Nanobody variants against a HypC/HybG/HupF family chaperone

The target is a HypC/HybG/HupF family hydrogenase formation chaperone from a Hadesarchaea archaeon.

Target sequence: MCLGVTGRVKKVEGQKVVVDFGGIEKRAVAVQEVREGEIVIVHAGLIIGKIKEEDYQRNLEELRLLSTS

Starting nanobody, numbered sequentially along the chain: QVQLVESGGGLVQAGDSLRLSCAASGRTSSIDAMAWFRQAPGKEREFVAAIFSIGGVAYYADSVRGRFTISKDNAKNTVNLRMNSLKSEDTAIYYCAAITDGYVVDGFSDDEMNYWGQGTQVTVSS

Co-folded model of the target and the binder:
Amino acid sequence: MCLGVTGRVKKVEGQKVVVDFGGIEKRAVAVQEVREGEIVIVHAGLIIGKIKEEDYQRNLEELRLLSTS
Amino acid sequence: QVQLVESGGGLVQAGDSLRLSCAASGRTSSIDAMAWFRQAPGKEREFVAAIFSIGGVAYYADSVRGRFTISKDNAKNTVNLRMNSLKSEDTAIYYCAAITDGYVVDGFSDDEMNYWGQGTQVTVSS
């Protein structure tokens, strides 16, 4: 699995998907069905996977705890 | 660390086909996607097609979908663009580009490309 950038799907237009990355919207290509609101991993412009909301929220909490040191 | 060289451009008639090639050399294993862009005189450079290393996925601009086909020859590190049913509005300099940074998220923007070729001229006459 390659490293990628995690973002939230904002709009789906066929294969073209608008993904929000912390307030910055970018276009990515989807090969699998994605829905508005889902969390995706983008690598070099391609959506390569989805992350469950629970896992995403857990990862955010872990990052928040690390940044309070 | 990646060099891209385009070839196959030329003068053709409307309705003809043409095949462009882009040969990659150097650290080609770091290439995550390759794309074709084009620039007509007096216009901004625009996205044409891309092919991603993961899954061999191809994506096309609406203006060329169904007429152009992008493909990759992994053995030769070459990406091809087969252009069918050419129109005068396809006249442009065609540029090969590569993404080597997996953190790039927008493969449709020319300012996100890590490497560029020199371009090859395609002219479609009526």
């Amino acid at each position: 699995m390659c490293l990628g950038v995690t973002g939230r799907v904002k709009k789906v237009e066929g294969q073209k998907v608008v993904v929000d990355f912390g307030g910055i919207e970018k276009r990515a290509v989807a090969v699998q069905e994605v829905r508005e609101g889902e969390i995706v991993i983008v690598h070099a412009g391609l959506i390569i996977g989805k992350i469950k909301e629970e896992d995403y929220q857990r990862n955010l909490e872990e990052l928040r705890l690390l940044s309070t040191s | 660390q990646v060099q891209l060289v385009e070839s196959g451009g030329g003068l053709v008639q409307a309705g003809d086909s043409l095949r462009l090639s882009c040969a990659a050399s150097g650290r080609t294993s770091s290439i995550d996607a390759m794309a074709w862009f084009r620039q007509a005189p007096g216009k901004e450079r625009e996205f044409v097609a891309a092919i991603f290393s993961i899954g061999g996925v191809a994506y096309y601009a609406d203006s060329v979908r169904g007429r152009f086909t992008i493909s990759k020859d992994n053995a030769k590190n070459t990406v091809n663009l087969r252009m069918n049913s050419l129109k005068s509005e396809d006249t442009a300099i065609y540029y090969c580009a590569a993404i080597t940074d997996g953190y790039v998220v927008d493969g449709f923007s020319d300012d996100e490309m890590n490497y560029w070729g020199q371009g090859t001229q395609v002219t479609v006459s009526s």

All structures and binding effects described here are computed predictions, and none has been measured.

1. What happens when the binder takes V104L and E112D, both in CDR3? Result: Predicted affinity falls sharply. In the starting design, V104 forms backbone hydrogen bonds with target A44 and G45, while E112 only grazes target K26. The variant has no reliable placement on the target. Leucine branches farther from the backbone than valine and may alter the loop's shape, but neither edit is tested alone here.

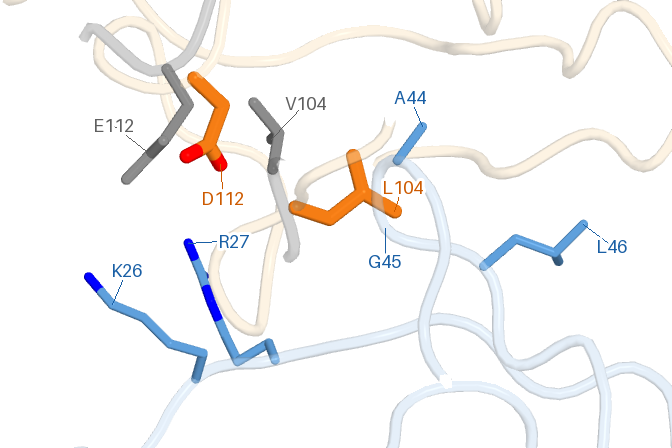
V104L and E112D on the earlier pose near target K26, R27 and A44–L46, with old side chains gray, new ones orange and target residues blue. Dashes in these pictures mark polar contacts in a single prediction; the discussion ignores those that don't recur across predictions.

2. How does the binder fare with Y59K in CDR2 and Y103S in CDR3? Result: The variant ranks worse, and its binding position is uncertain. Y59 rests against target Q15 and V29, and Y103 against target L3, G4 and V5. Replacing both rings with polar side chains plausibly gives up nonpolar contact in two places.

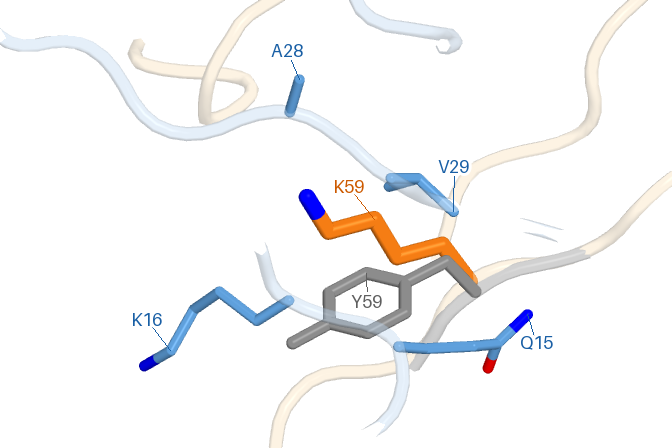
Y59K on the earlier pose, with target Q15, K16, A28 and V29.

3. What follows from I54Y in CDR2 with I99Q in CDR3? Result: The model finds this variant much less likely to bind and cannot place it with confidence. Binder I54 sits against target H43, L46 and I48, whereas I99 hardly reaches target A44. Tyrosine may be too bulky for the first site, though the polar glutamine could also disturb CDR3.

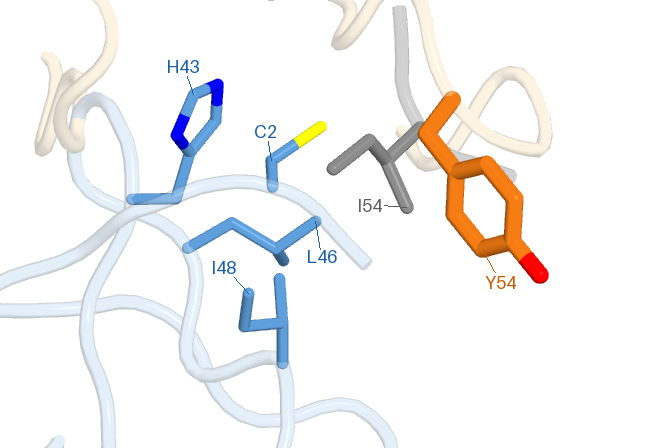
I54Y on the earlier pose, with target C2, H43, L46 and I48.

4. What is the effect of F52H in CDR2 with F108W in CDR3? Result: The pair is computed to be strongly unfavorable, with no dependable pose. Binder F52 covers target V29, G45 and L46, a nonpolar patch that probably suits histidine poorly. Binder F108 lies along target R27, A28 and V29, where tryptophan would need more room. Either edit could be responsible.

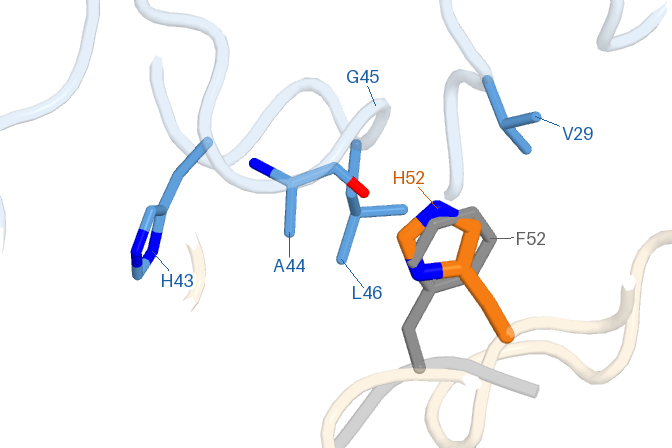
F52H with target V29 and H43–L46.

5. Where do V57M in CDR2 and G107E in CDR3 leave the binder? Result: It is expected to be a far weaker binder. V57 nestles against target V31 and L46, and G107 just brushes target R27 and G45. Methionine is longer than valine, and glutamate adds bulk and charge where there was no side chain. Crowding is possible, but the variant's pose is too uncertain to show it.

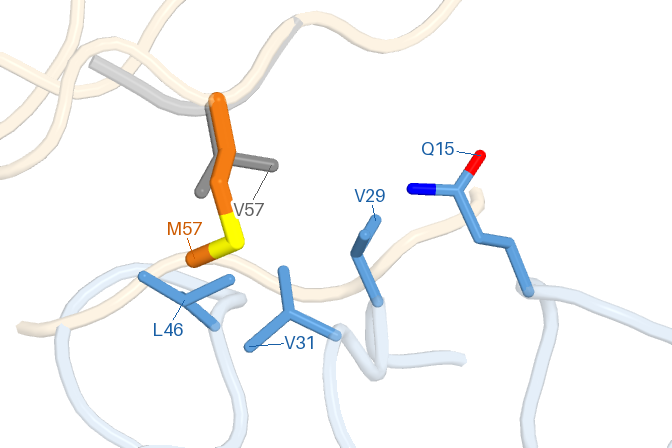
V57M on the earlier pose, with target Q15, V29, V31 and L46.

6. What comes of two serines in CDR3, D101S and E112S? Result: The variant ranks far worse and lacks a convincing pose. Binder D101 has only marginal contact with target A44, as does E112 with target K26. Such light contacts do not explain the loss, although removing two negative charges might affect the loop or its attraction to the target.

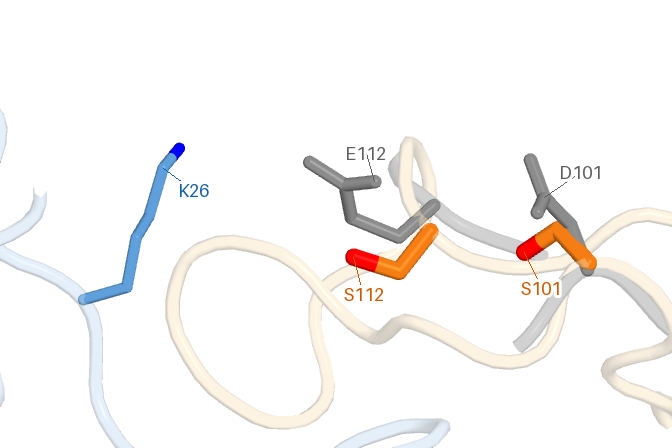
D101S and E112S on the earlier pose, with target K26.

7. What does the single CDR3 edit F108L do? Result: Predicted affinity rises, and this variant becomes the working design. Leucine keeps phenylalanine's contacts with target R27 and V29 but lets go of A28. Binder D106, which forms a salt bridge with target R27, now also presses against it. The smaller nonpolar side chain may let this stretch of the loop settle closer to the arginine.

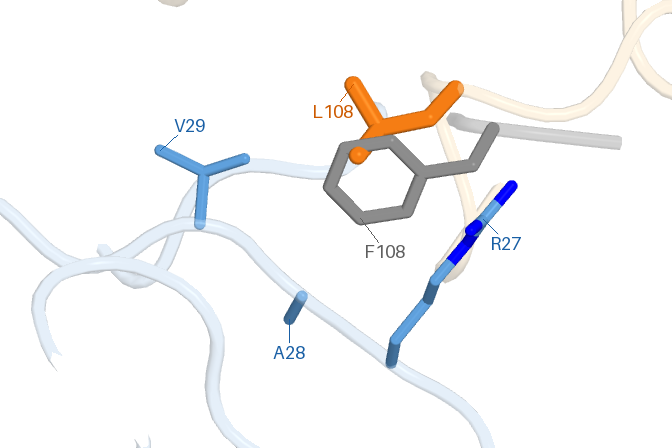
F108L with target R27, A28 and V29.

8. How does the working design respond to F52L in CDR2 and G107D in CDR3? Result: It becomes much less likely to bind, by the model, and has no trustworthy pose. Leucine offers less surface than F52 for covering target V29, G45 and L46. Aspartate puts a charge where G107 skims target A44 and G45, neither of which can balance it. Both are plausible costs.

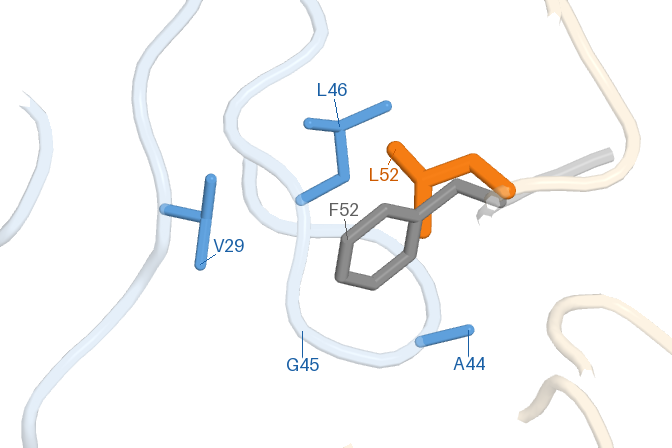
F52L on the earlier pose, with target V29 and A44–L46.

9. What happens with A58I in CDR2 and V105H in CDR3? Result: Predicted affinity drops steeply, and the binder's placement is unresolved. Binder A58 scarcely meets target Q15, but V105 is tucked among target V5, F21, K26 and V42. A larger, polar histidine seems a poor match for that mostly hydrophobic patch, though the added bulk at 58 may contribute.

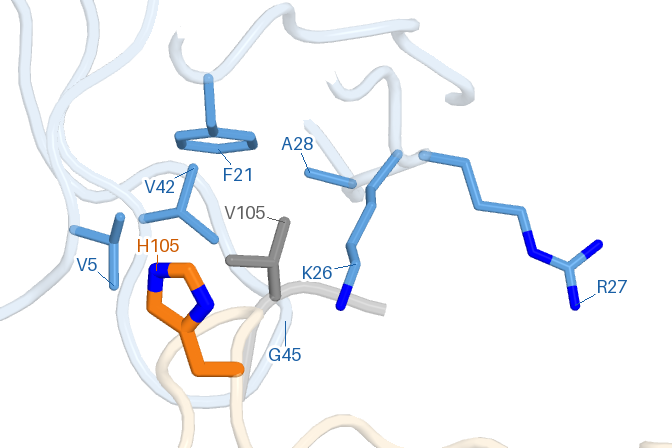
V105H on the earlier pose, with target V5, F21, K26–A28, V42 and G45.

10. What do A33T in CDR1 and G107P in CDR3 bring? Result: The pair is computed to be favorable, and both edits enter the working design. Both positions previously made only glancing contact. Now T33 hydrogen-bonds to the backbone of target A44, and P107 rests on target G45. Binder V104 gives up its backbone bond to A44 and moves against target V5, F21 and K26, while binder I99 loses contact with A44 and Y103 with target G4. Proline restricts the backbone and may drive this rearrangement, but its share cannot be separated from threonine's.

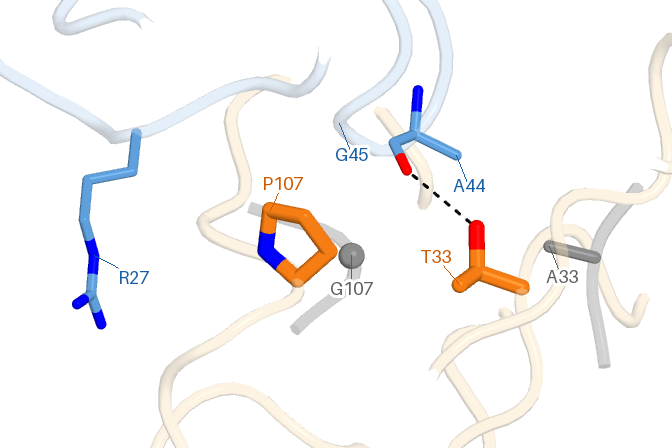
G107P and A33T with target R27, A44 and G45.

11. What about two isoleucines, T33I in CDR1 and V104I in CDR3? Result: The variant ranks better and takes over as the working design. I104 keeps the contacts with target V5, F21 and K26, and its extra carbon may fill that patch more fully. I33 cannot make threonine's hydrogen bond and only grazes target A44, so that bond appears dispensable. Binder I54 also loses contact with target C2 and I48, and binder D106 with target K26. The contacts alone do not account for the gain.

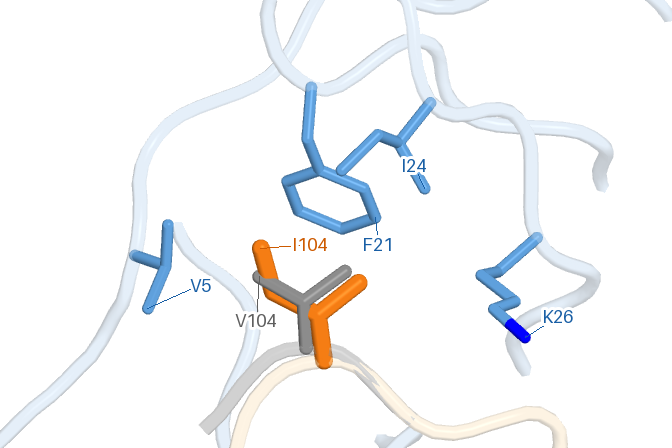
V104I with target V5, F21, I24 and K26.

12. What does E112D do alone in CDR3? Result: Predicted affinity is essentially unchanged, and the working design keeps E112. By now that glutamate forms a salt bridge with target K26, and the shorter aspartate preserves it. Binder D32 gains a hydrogen bond to target H43, with no evident benefit. Either acid seems to serve, which points to V104L as the problem in variant 1, although the loop has changed since then.

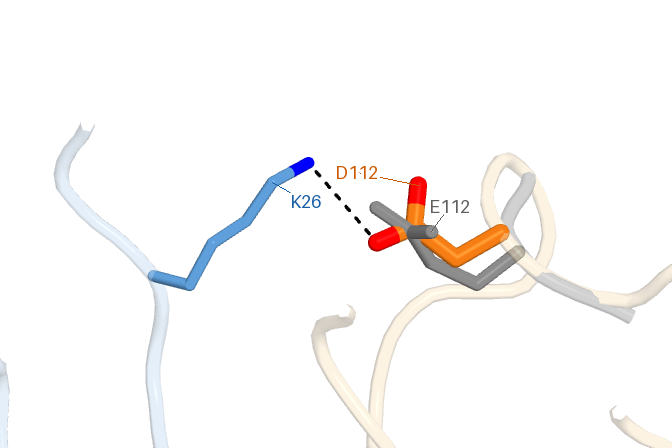
E112D with target K26.

13. How do Y103V and L108E, both in CDR3, affect the design? Result: A much weaker binder is expected. Y103 leans on target V5, and valine trades that contact for a backbone hydrogen bond with target A44. L108, by now against target K16 and R27, gives way to a glutamate that forms a salt bridge with R27 but leaves K16. Binder Y59 picks up K16, while binder P107 comes off target G45. The new polar bonds apparently do not repay the lost packing.

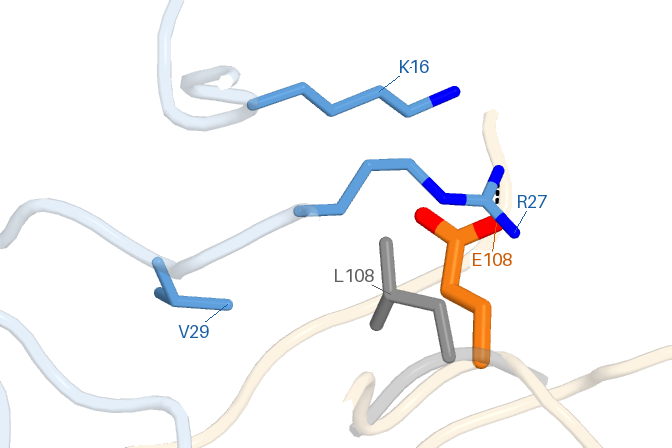
L108E with target K16, R27 and V29.

14. What is the outcome of I104R in CDR3? Result: This edit is computed to be highly unfavorable. Arginine still reaches target V5 and F21 but loses isoleucine's contact with target K26. It brings a positive charge to a hydrophobic patch beside a lysine, so repulsion and the cost of shedding water are likely reasons.

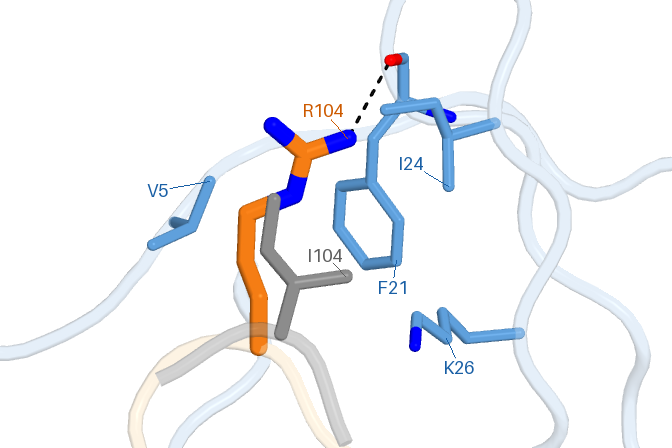
I104R with target V5, F21, I24 and K26.

15. What does Y59K in CDR2 do by itself? Result: The variant ranks far worse, and the model cannot settle on a pose. The tyrosine lies against target Q15 and V29. Lysine lacks its flat ring and may be repelled by nearby target K16. This edit is enough to harm the working design and may also have contributed in variant 2.

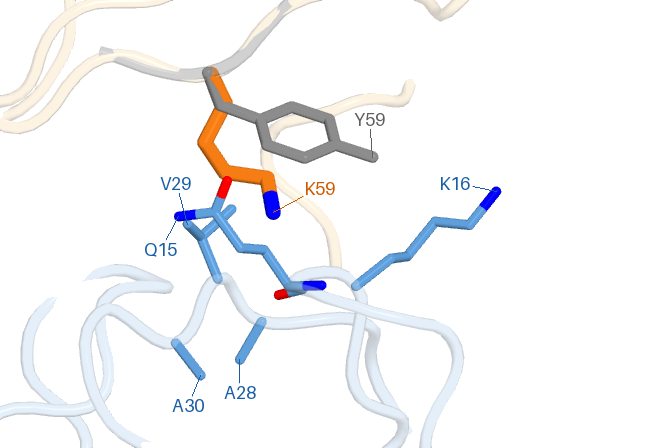
Y59K on the earlier pose, with target Q15, K16 and A28–A30.

16. What follows from two phenylalanines in CDR3, Y103F and S109F? Result: Predicted affinity falls a long way. F103 loses tyrosine's contact with target V5 and only skims target A44. F109 lies against target R27, which serine hardly reached. The missing hydroxyl or the new bulk at 109 may shift the loop, so an aromatic ring at 103 does not guarantee the V5 contact.

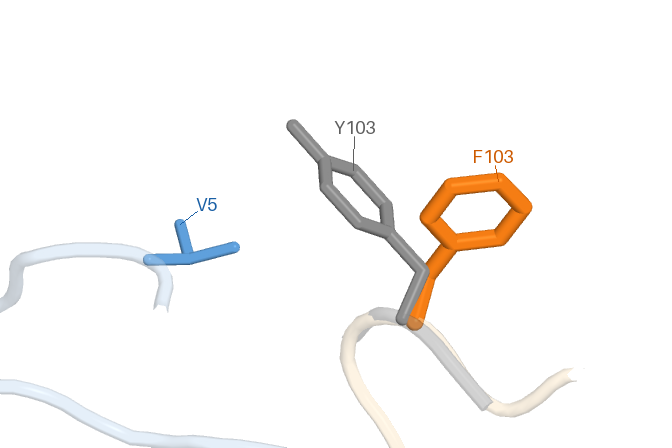
Y103F with target V5.

17. How do V105I and P107N in CDR3 compare with the working design? Result: The variant is far less likely to bind, by the model, and its pose is unreliable. Binder V105 now sits against target A44, and P107 against target G45. Isoleucine could crowd this close approach, while asparagine removes the proline ring that may hold the loop in shape.

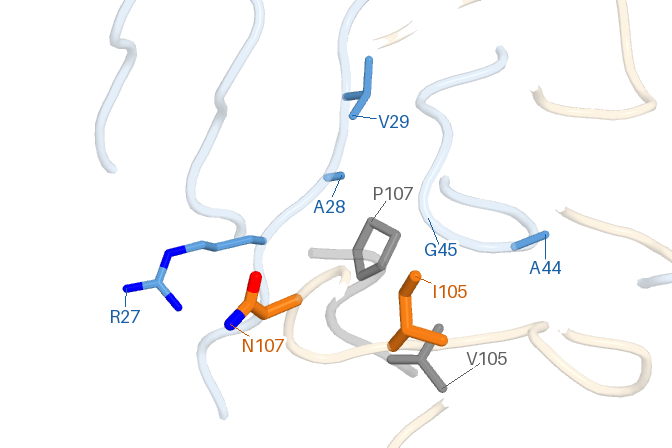
V105I and P107N with target R27–V29, A44 and G45.

18. What happens with V57F in CDR2 and D106H in CDR3? Result: The pair ranks much worse, with no well-defined placement. Phenylalanine may overfill the space that binder V57 occupies against target V31 and L46. Histidine removes the negative charge behind binder D106's salt bridge with target R27. Either change could explain the loss.

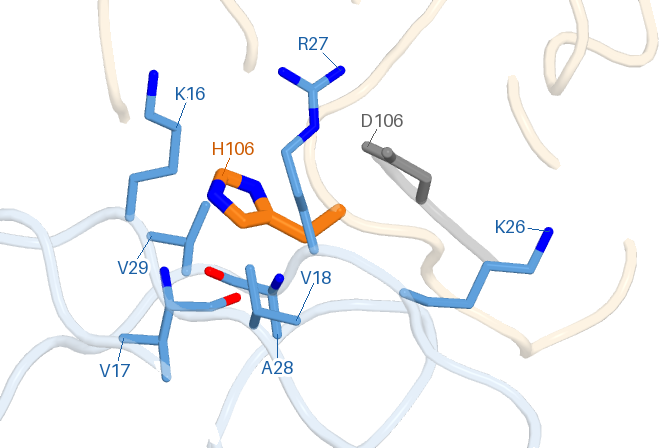
D106H on the earlier pose, with target K16–V18 and K26–V29.

The best design overall is variant 11, which differs from the start by A33I, V104I, G107P and F108L. It ranks far better than the starting nanobody, and its predicted interface is moderately confident.

Final sequence: QVQLVESGGGLVQAGDSLRLSCAASGRTSSIDIMAWFRQAPGKEREFVAAIFSIGGVAYYADSVRGRFTISKDNAKNTVNLRMNSLKSEDTAIYYCAAITDGYIVDPLSDDEMNYWGQGTQVTVSS

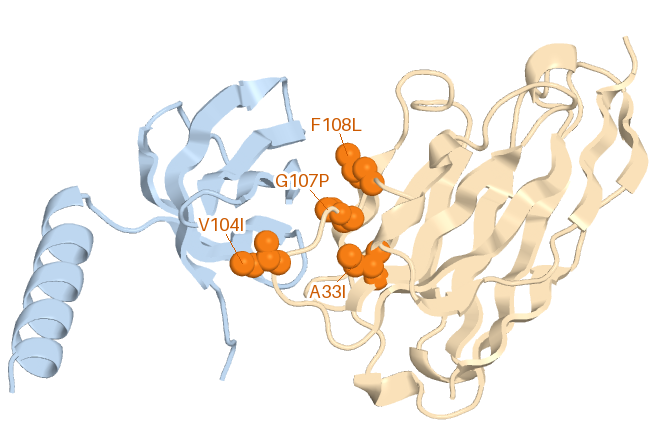
The whole final complex, with the target pale blue, the binder pale orange and side chains that differ from the start as orange spheres.

Against this target, the predictions favor closely fitted nonpolar contacts flanked by acidic residues. In the binder's CDR2, they favor aromatic F52 and Y59 around target V29, with aliphatic I54 and V57 against target L46. In CDR3, they favor Y103 on target V5, a branched hydrophobic residue such as I104 on target V5, F21 and K26, compact V105 and P107 on target A44 and G45, and leucine over phenylalanine at 108 beside target R27. Binder D106 pairs with target R27, and either acid at binder position 112 pairs with target K26.

The clearest things to avoid are lysine at binder position 59 and arginine at 104, each unfavorable on its own. The predictions also disfavor bulkier residues at 54, 57 and 105, replacing F52 or Y103, removing the CDR3 acids, and trading packing for a salt bridge at 108, though that evidence comes from paired edits and is less certain.